Design review of a minibinder against ribosomal protein uL11

The target is large ribosomal subunit protein uL11 from Ureaplasma parvum serovar 3.

Target sequence: MAPKKKEVTRIAKLNLIGGQAKPGPALASVGINMAEFTKSFNDKTKDQNGKVIPVIITAYKDKSFDYVIKTTPVTFLLKDIAKIKSGAKDPKKQTVATISKEQALEIARYKLIDMTAYDEEAALRMIAGSAKQMGIVIEGVSAYKEKKGN

Starting binder sequence: MELYIAIEYTEKEGAEPLFATKEEEQIKSLVEILKDLNPDAKVFYRKIVAKSMFDLVDKIFLLAEDLLDEGYKGIGNYEVLTMYAEFLIAEEN

Co-folded model of the target and the binder:
């Protein structure tokens, strides 16, 4: 019998108030250390006090957890800076907006706060990939390329 | 490096990556849990092989295109997936 890695017991999608999460029935049902979670979440989201923040919590058998905050999506930021209401219906065939490299860098720098393993170039690549899938072109910046072996 | 990604698809929310891990047994277990917790969703996993963080970002968007070609519209929130991948890679290195 070999030792096992941490076993995931639940994934919970909750809407929590930034800076104001507290123990309660919804959080209790997840099966994690609630005091530890609420302290971490409230500290991380204190600059978004009062806003509804979707969170994905991964619970483990030992009551530990990981979580990811679904902050303002890159798709929303791209729509806002490009001044459009929706992305392309068929992004592979349709371009609906063009933004400057500097506009894309502004988004990338905002997201870098939460991307400790990324540099600005990698973050910009992520923004470009999201933009490509919406039909938004970024001047002077290429996104991922379709499968080209090698 | 190999990364396994759990994906949940509903008509309402589209395809959403929920969790990533380097351990295939962990993702298999998670997919079964998610199927039980959300019977209205289609839950599955995919494998990505990447040479670097930069390559991983590209591979994630290529996966999204593959899913669109398979009919899974509404691929959203790839920041969540790249954040999980970042975390996992940083812990190993």
């Amino acid at each position: 019998m070999a030792p096992k890695k941490k076993e995931v017991t639940r994934i919970a999608k909750l809407n929590l108030i930034g800076g104001q999460a507290k123990p309660g029935p919804a959080l209790a049902s997840v099966g994690i250390n609630m005091a530890e979670f609420t302290k971490s979440f409230n500290d991380k989201t204190k600059d978004q006090n009062g806003k509804v923040i979707p969170v994905i919590i991964t619970a483990y058998k030992d009551k530990s957890f990981d979580y990811v905050i679904k902050t303002t999506p890159v798709t929303f930021l791209l729509k806002d800076i490009a001044k459009i209401k929706s992305g392309a219906k068929d992004p592979k065939k349709q371009t609906v907006a063009t933004i400057s490299k500097e506009q894309a860098l502004e988004i990338a720098r905002y997201k870098l706060i939460d991307m400790t393993a990324y540099d600005e170039e990698a973050a910009l690549r992520m923004i470009a990939g999201s933009a490509k899938q919406m039909g938004i072109v970024i001047e002077g910046v290429s996104a991922y390329k379709e499968k080209k072996g090698n | 490096m190999e990364l396994y990604i759990a994906i949940e698809y509903t008509e309402k929310e589209g395809a959403e990556p929920l969790f990533a891990t380097k351990e295939e047994e962990q993702i298999k277990s998670l997919v079964e849990i998610l199927k039980d917790l959300n019977p209205d969703a289609k839950v599955f996993y995919r494998k990505i092989v990447a040479k670097s963080m930069f390559d991983l970002v590209d591979k994630i968007f290529l996966l999204a295109e593959d899913l669109l070609d398979e009919g899974y519209k509404g691929i959203g929130n790839y920041e969540v997936l790249t954040m999980y991948a970042e975390f996992l890679i940083a812990e190993e290195n």

All structures and outcomes here are computed predictions, unconfirmed by experiment.

Round 1 changes the starting binder, the first baseline, from E to I at position 79, V to M at position 80 and M to Y at position 83, which makes predicted binding far weaker. In the baseline, binder E79 hydrogen bonds to the backbone of target V74, while binder V80 and M83 rest against target V68. The variant cannot be placed reliably, perhaps because it loses that bond and crowds the third helix. The baseline stays.

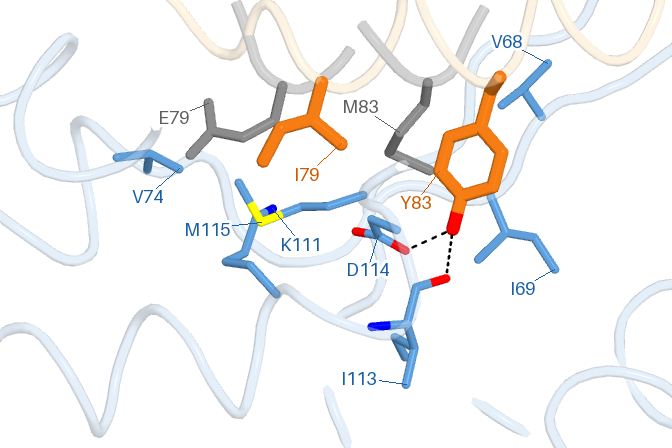
E to I at position 79 and M to Y at position 83 near target V68, V74 and M115, with old side chains gray, new ones orange and target residues blue. Only one of the repeated predictions is pictured each time, with dashes for its possible hydrogen bonds; the discussion ignores those that don't recur across predictions.

For round 2, E to Y at position 16, L to F at position 30 and F to Y at position 61, the model expects binding to fall sharply. Binder E16 normally forms salt bridges with target K13 and K70, binder L30 meets target V8 and I11, and binder F61 lies among target M126, G129, S130, Q133 and Y144. No dependable pose emerges, so lost charge and added bulk are both plausible causes. None of the mutations is kept.

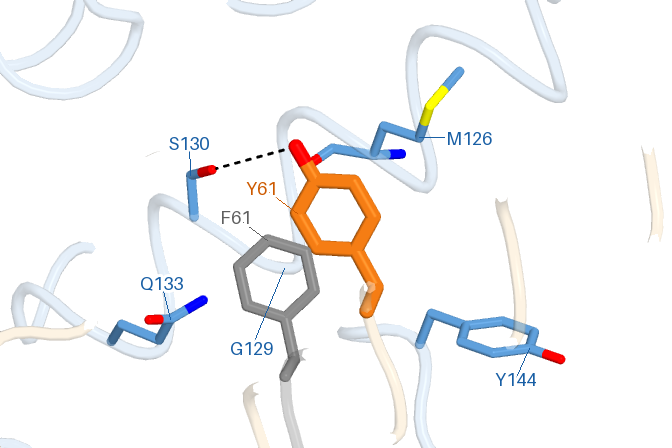
F to Y at position 61, with target M126, G129, S130, Q133 and Y144.

In round 3, the predicted outcome of L to Q at position 37, Y to E at position 78 and L to E at position 81 is a gain in binding. Binder L37 only grazes target I11, whereas Q37 hydrogen bonds to its backbone. Binder Y78 and L81 have no consistent partners, but E78 brushes target K70 and P73, and E81 makes a salt bridge with target K111 and a hydrogen bond to the backbone of target V74.

The pose also shifts: binder N77 gains target T75 and S130, while binder E79 releases target V74. The polar bonds at positions 37 and 81, which a leucine side chain cannot make, probably help, though no mutation is isolated. This variant becomes the baseline.

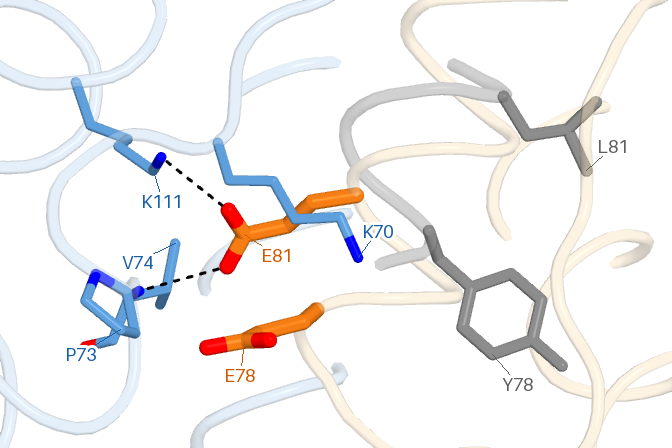
L to E at position 81 and Y to E at position 78 near target K70, P73, V74 and K111, with the earlier binder superimposed.

The round 4 variant, with E to Y at position 8, F to M at position 54 and D to K at position 69, has modelled binding on par with the baseline. Binder M54 meets target E121 and R125 as F54 does, and position 69 has no lasting contact either way. Binder positions 8 and 16 lose their salt bridges to target K13, but binder E13 gains one, which may compensate. The baseline is unchanged.

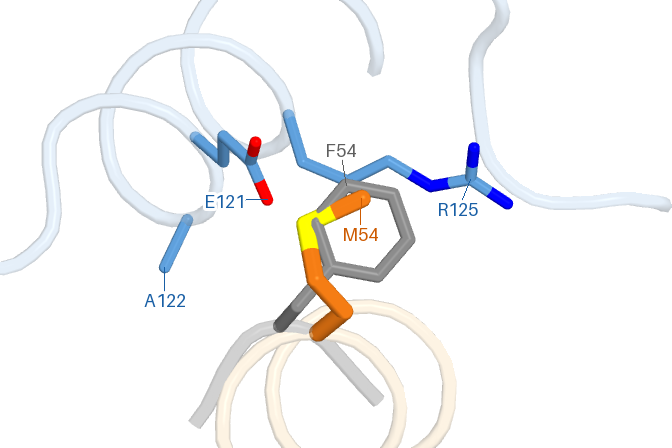
F to M at position 54, with target E121, A122 and R125.

In round 5, T to S at position 21 with L to D at position 62 makes predicted binding weaker. Position 21 has no regular partner in either form. Binder L62 lies against target Y144, E146 and K147, whereas D62 only skims target K145 and K148, and neighboring binder F61 loses target S130 and Q133. A short acid seems a poor substitute for leucine's nonpolar surface. Both mutations are dropped.

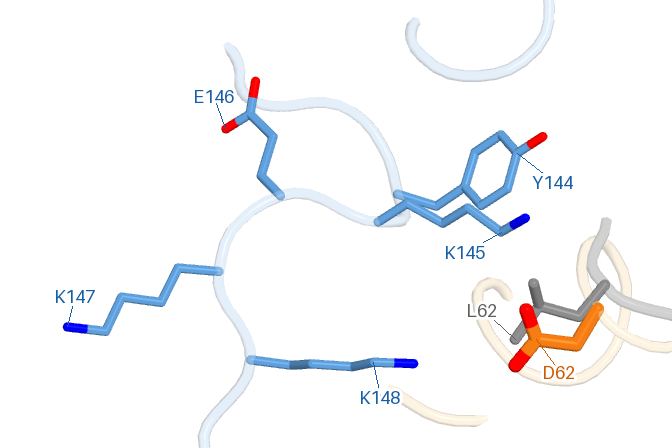
L to D at position 62, with target Y144 through K148.

For round 6, E to W at position 8, Q to D at position 26 and L to E at position 62, binding is expected to fall steeply. The mutations replace binder E8, paired with target K13, binder Q26, bonded to the backbone of target K6, and the leucine beside target Y144. The resulting pose is too uncertain to show which loss matters, and the baseline stands.

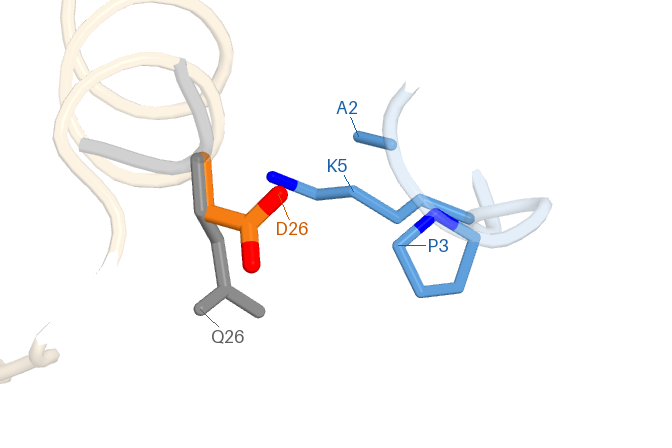
Q to D at position 26 near target A2, P3 and K5, with the earlier binder superimposed.

In round 7, the computed outcome of V to D at position 57 and N to L at position 77 is a loss of binding. Binder V57 sits against target A122, R125 and M126. The variant docks differently, with binder D57 hydrogen bonding to target Y118 and binder L77 leaving target T75 for M126 and G129. The cost of burying a charge at position 57 may drive the rearrangement. Neither mutation is kept.

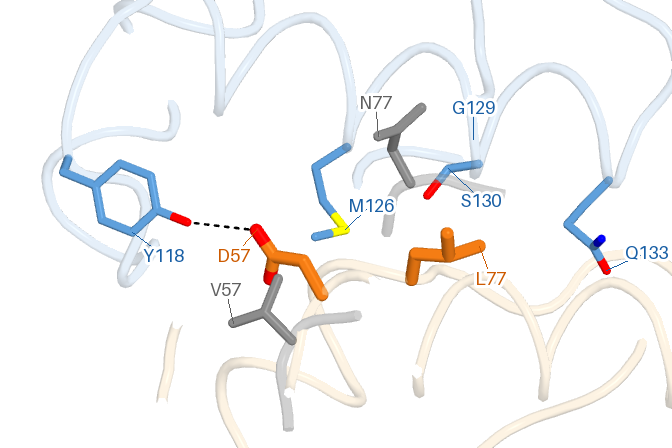
N to L at position 77 and V to D at position 57 near target Y118, M126, G129 and S130, with the earlier binder superimposed.

Round 8 assesses D to Y at position 58 with E to M at position 65, and predicted binding is far weaker than the baseline's. Binder D58 forms a salt bridge with target R125, and binder E65 hydrogen bonds to target Y144. Without these acids the model finds no trustworthy arrangement, suggesting that one or both help anchor the second helix. The baseline stays.

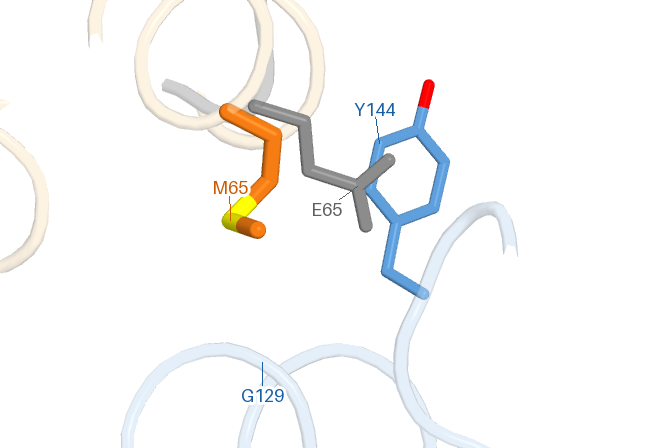
E to M at position 65 near target G129 and Y144, with the earlier binder superimposed.

In round 9, F to V at position 54 with E to M at position 65 makes modelled binding much weaker. The binder side chain facing target E121 and R125 shrinks, the glutamate bonded to target Y144 goes, and the pose is again unresolved. Sharing M65 with round 8 casts suspicion on that mutation without isolating it. The variant is set aside.

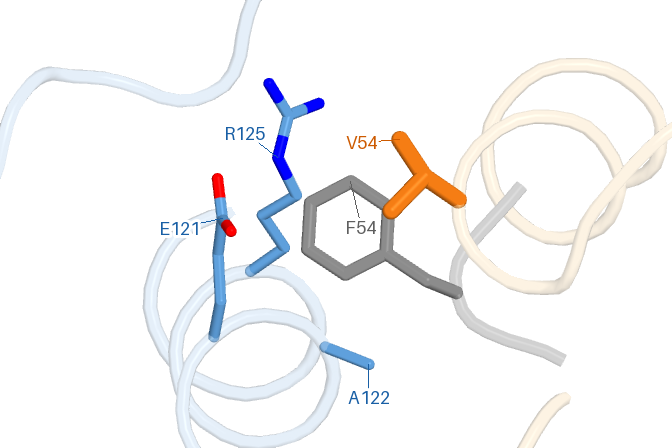
F to V at position 54, with target E121, A122 and R125.

For round 10, D to E at position 58 and N to E at position 77, the model expects a large fall in binding. Binder E58 keeps the salt bridge with target R125 and reaches the backbone of target K145. Binder E77 trades a hydrogen bond to target S130 for bonds to target V74 and T75. Elsewhere, binder L18 loses target I11 and K13, but the contacts do not readily explain so large a drop. The baseline is retained.

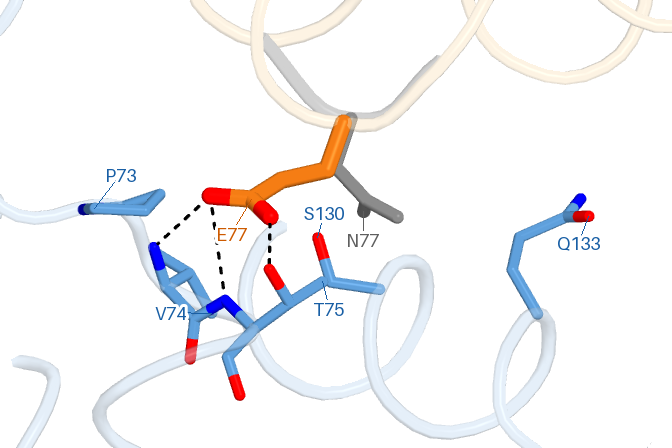
N to E at position 77, with target P73, V74, T75 and S130.

In round 11, the predicted outcome of F to M at position 19 and D to M at position 66 is a loss of binding. Binder F19 covers target V8, I11 and T58, while M19 no longer reaches V8. Binder M66 gives up the salt bridge to target K147. Losing either the broad ring or the charge pair could account for the result, and neither mutation goes forward.

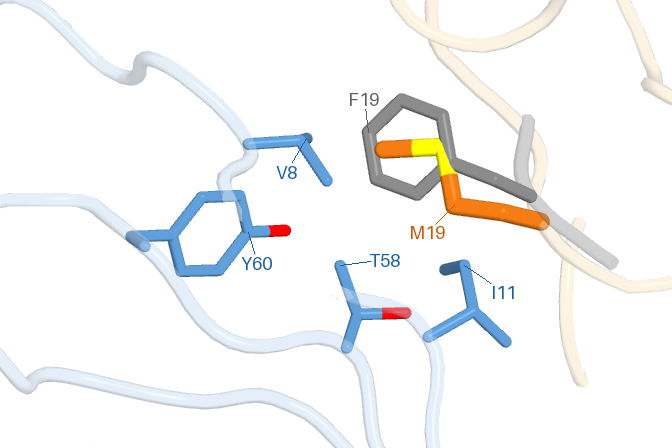
F to M at position 19, with target V8, I11, T58 and Y60.

The round 12 variant carries E to Y at position 8, L to N at position 62 and E to F at position 65, and its computed binding is far below the baseline's. It has no reliable pose. Since binder Y8 is tolerated in round 4, the likelier cause is replacing binder L62 and E65, which both engage target Y144. The baseline stays.

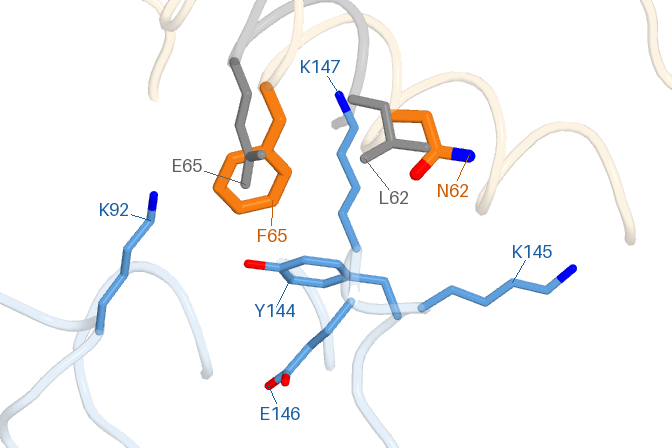
E to F at position 65 and L to N at position 62, with target Y144 through K147.

In round 13, V to M at position 80 with T to Y at position 82 makes predicted binding weaker. Binder Y82 settles against target V68 and K70, which T82 hardly reaches, but binder M80 only brushes target M126, where V80 fits closely. The longer side chain may suit that space poorly, although the tyrosine could also contribute. Both are discarded.

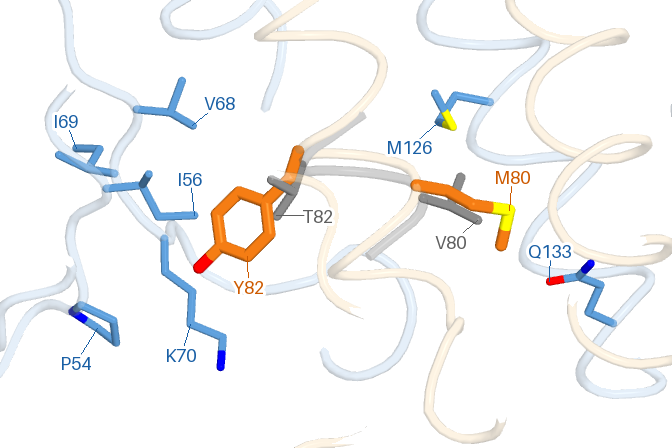
T to Y at position 82 and V to M at position 80, with target V68, K70, M126 and Q133.

For round 14, E to D at position 23 and V to E at position 57, binding is expected to fall. Binder D23 pairs with target K5, and binder E57 pairs with target R125 while hydrogen bonding to target Y118 and Y144. These bonds belong to a different pose, however. As in round 7, an acid seems ill suited to the valine's place beside target A122 and M126. The baseline stands.

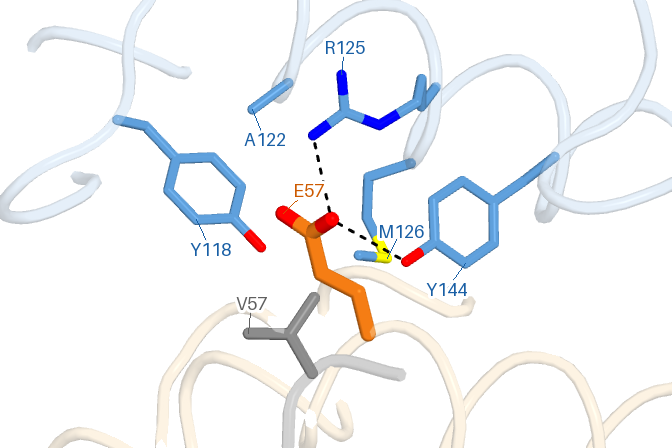
V to E at position 57 near target Y118, R125, M126 and Y144, with the earlier binder superimposed.

In round 15, the modelled outcome of D to Q at position 58 and V to W at position 80 is a large loss of binding. Neutral glutamine cannot reproduce the salt bridge to target R125, and tryptophan may be too bulky against target M126. With the pose uncertain, both explanations are tentative. Neither mutation is kept.

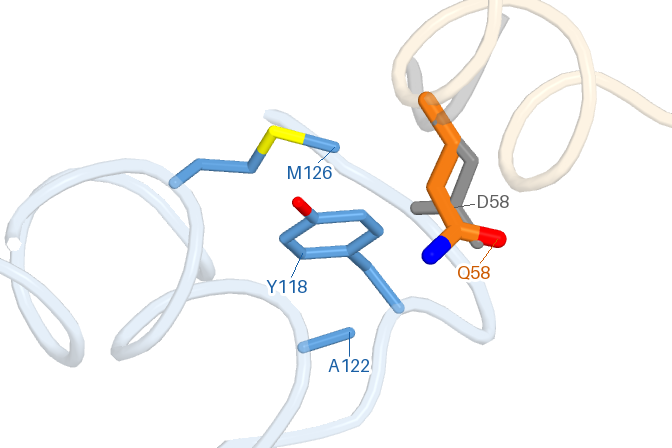
D to Q at position 58 near target Y118, A122 and M126, with the earlier binder superimposed.

Round 16 assesses E to D at position 23, L to V at position 30 and A to L at position 85, and predicted binding is stronger than the baseline's. Each position keeps its target partners: K5 for binder D23, V8 and I11 for binder V30, and V68 for binder L85. Binder I33 also gains target V8 and T9, though binder N77 loses its hydrogen bond to target S130. The smaller valine may let the first helix settle closer, and leucine may cover target V68 better than alanine. All three enter the baseline.

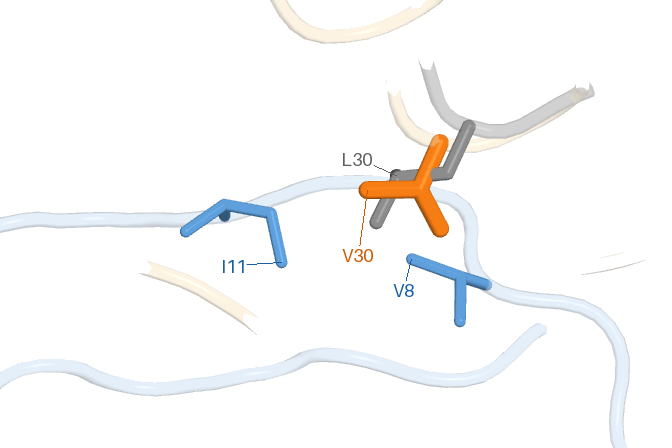
L to V at position 30, with target V8 and I11.

In round 17, F to V at position 54 with L to R at position 68 makes computed binding slightly stronger. Binder V54 keeps target E121 and R125 and adds A122, while binder R68 just reaches target Q133, where L68 has no stable contact. Either could supply the small gain, and the tolerance of V54 here points further to M65 as the problem in round 9. Both mutations join the baseline.

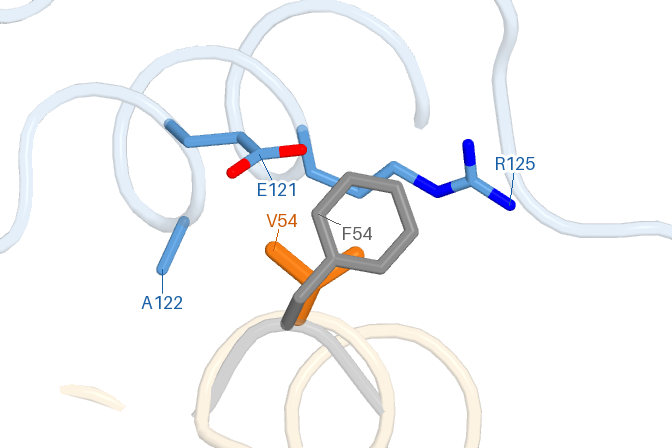
F to V at position 54, with target E121, A122 and R125.

For round 18, E to R at position 16, Y to F at position 84 and E to K at position 92, the model expects binding to hold. Binder R16 faces like charges at target K13 and K70, possibly offset by binder E13 pairing with target K13. Binder F84 keeps target M126 but exchanges target L112 and A122 for M115, and binder K92 loses the hydrogen bond to target T116. The baseline is unchanged.

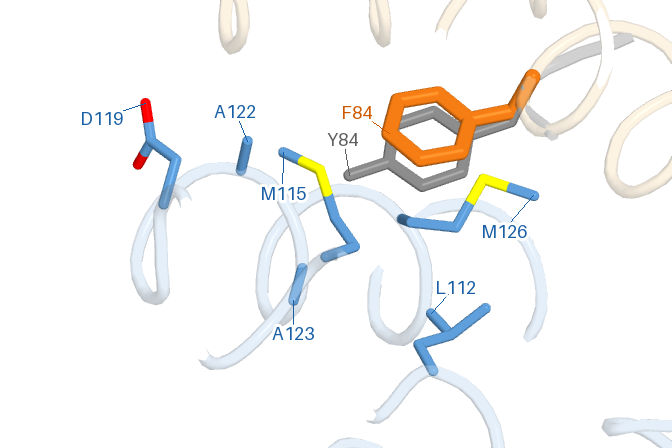
Y to F at position 84, with target L112, M115, A122 and M126.

In round 19, the predicted outcome of E to R at position 92 and N to Q at position 93 is no real change in binding. Binder R92 swaps the hydrogen bond to target T116 for a salt bridge with target D114, and binder Q93 preserves the hydrogen bond to target D66. The exchange appears roughly even, and the baseline stays.

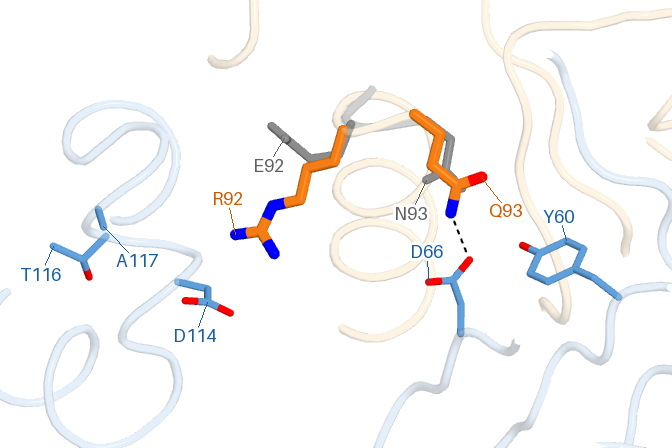
N to Q at position 93 and E to R at position 92, with target D66, D114 and T116.

The best design overall is the round 17 variant, which combines the mutations of rounds 3, 16 and 17. It has a confidently modelled interface and is predicted to bind far better than the start.

Final binder sequence: MELYIAIEYTEKEGAEPLFATKDEEQIKSVVEILKDQNPDAKVFYRKIVAKSMVDLVDKIFLLAEDLRDEGYKGIGNEEVETMYLEFLIAEEN

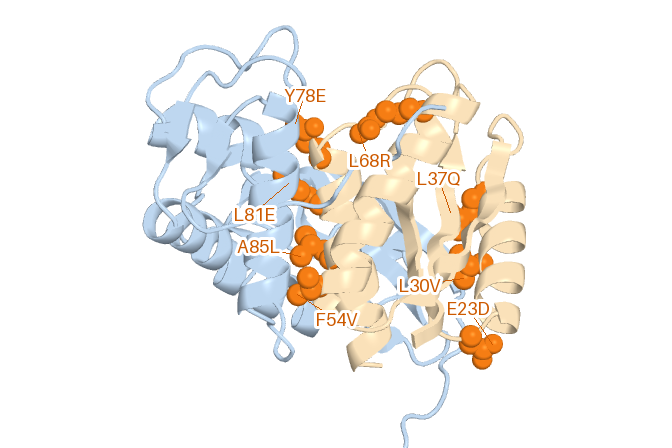
The whole final complex, with the target pale blue, the binder pale orange and side chains that differ from the start as orange spheres.

The predictions favor a second helix with nonpolar V57, F61 and L62 against the target surface around M126 and Y144, flanked by binder D58 for target R125 and binder E65 for target Y144. On the third helix they favor a compact V80 against target M126, E81 for target K111 and the V74 backbone, an aromatic ring at position 84, and L85 over target V68. Along the target stretch from V8 to I11, they favor hydrophobic binder F19, V30 and I33, with Q37 bonding to the target backbone. Binder positions 54, 92 and 93 appear more permissive, and target K13 seems able to pair with any of several binder acids.

The predictions argue against acids at position 57, larger side chains at 80, polar replacements at 62, nonpolar ones at 65, and replacing D58, even with glutamate. Because every round changes several residues, these preferences are inferred from combinations. Added polar bonds alone are a poor guide, since several variants gain them and are still predicted to bind more weakly.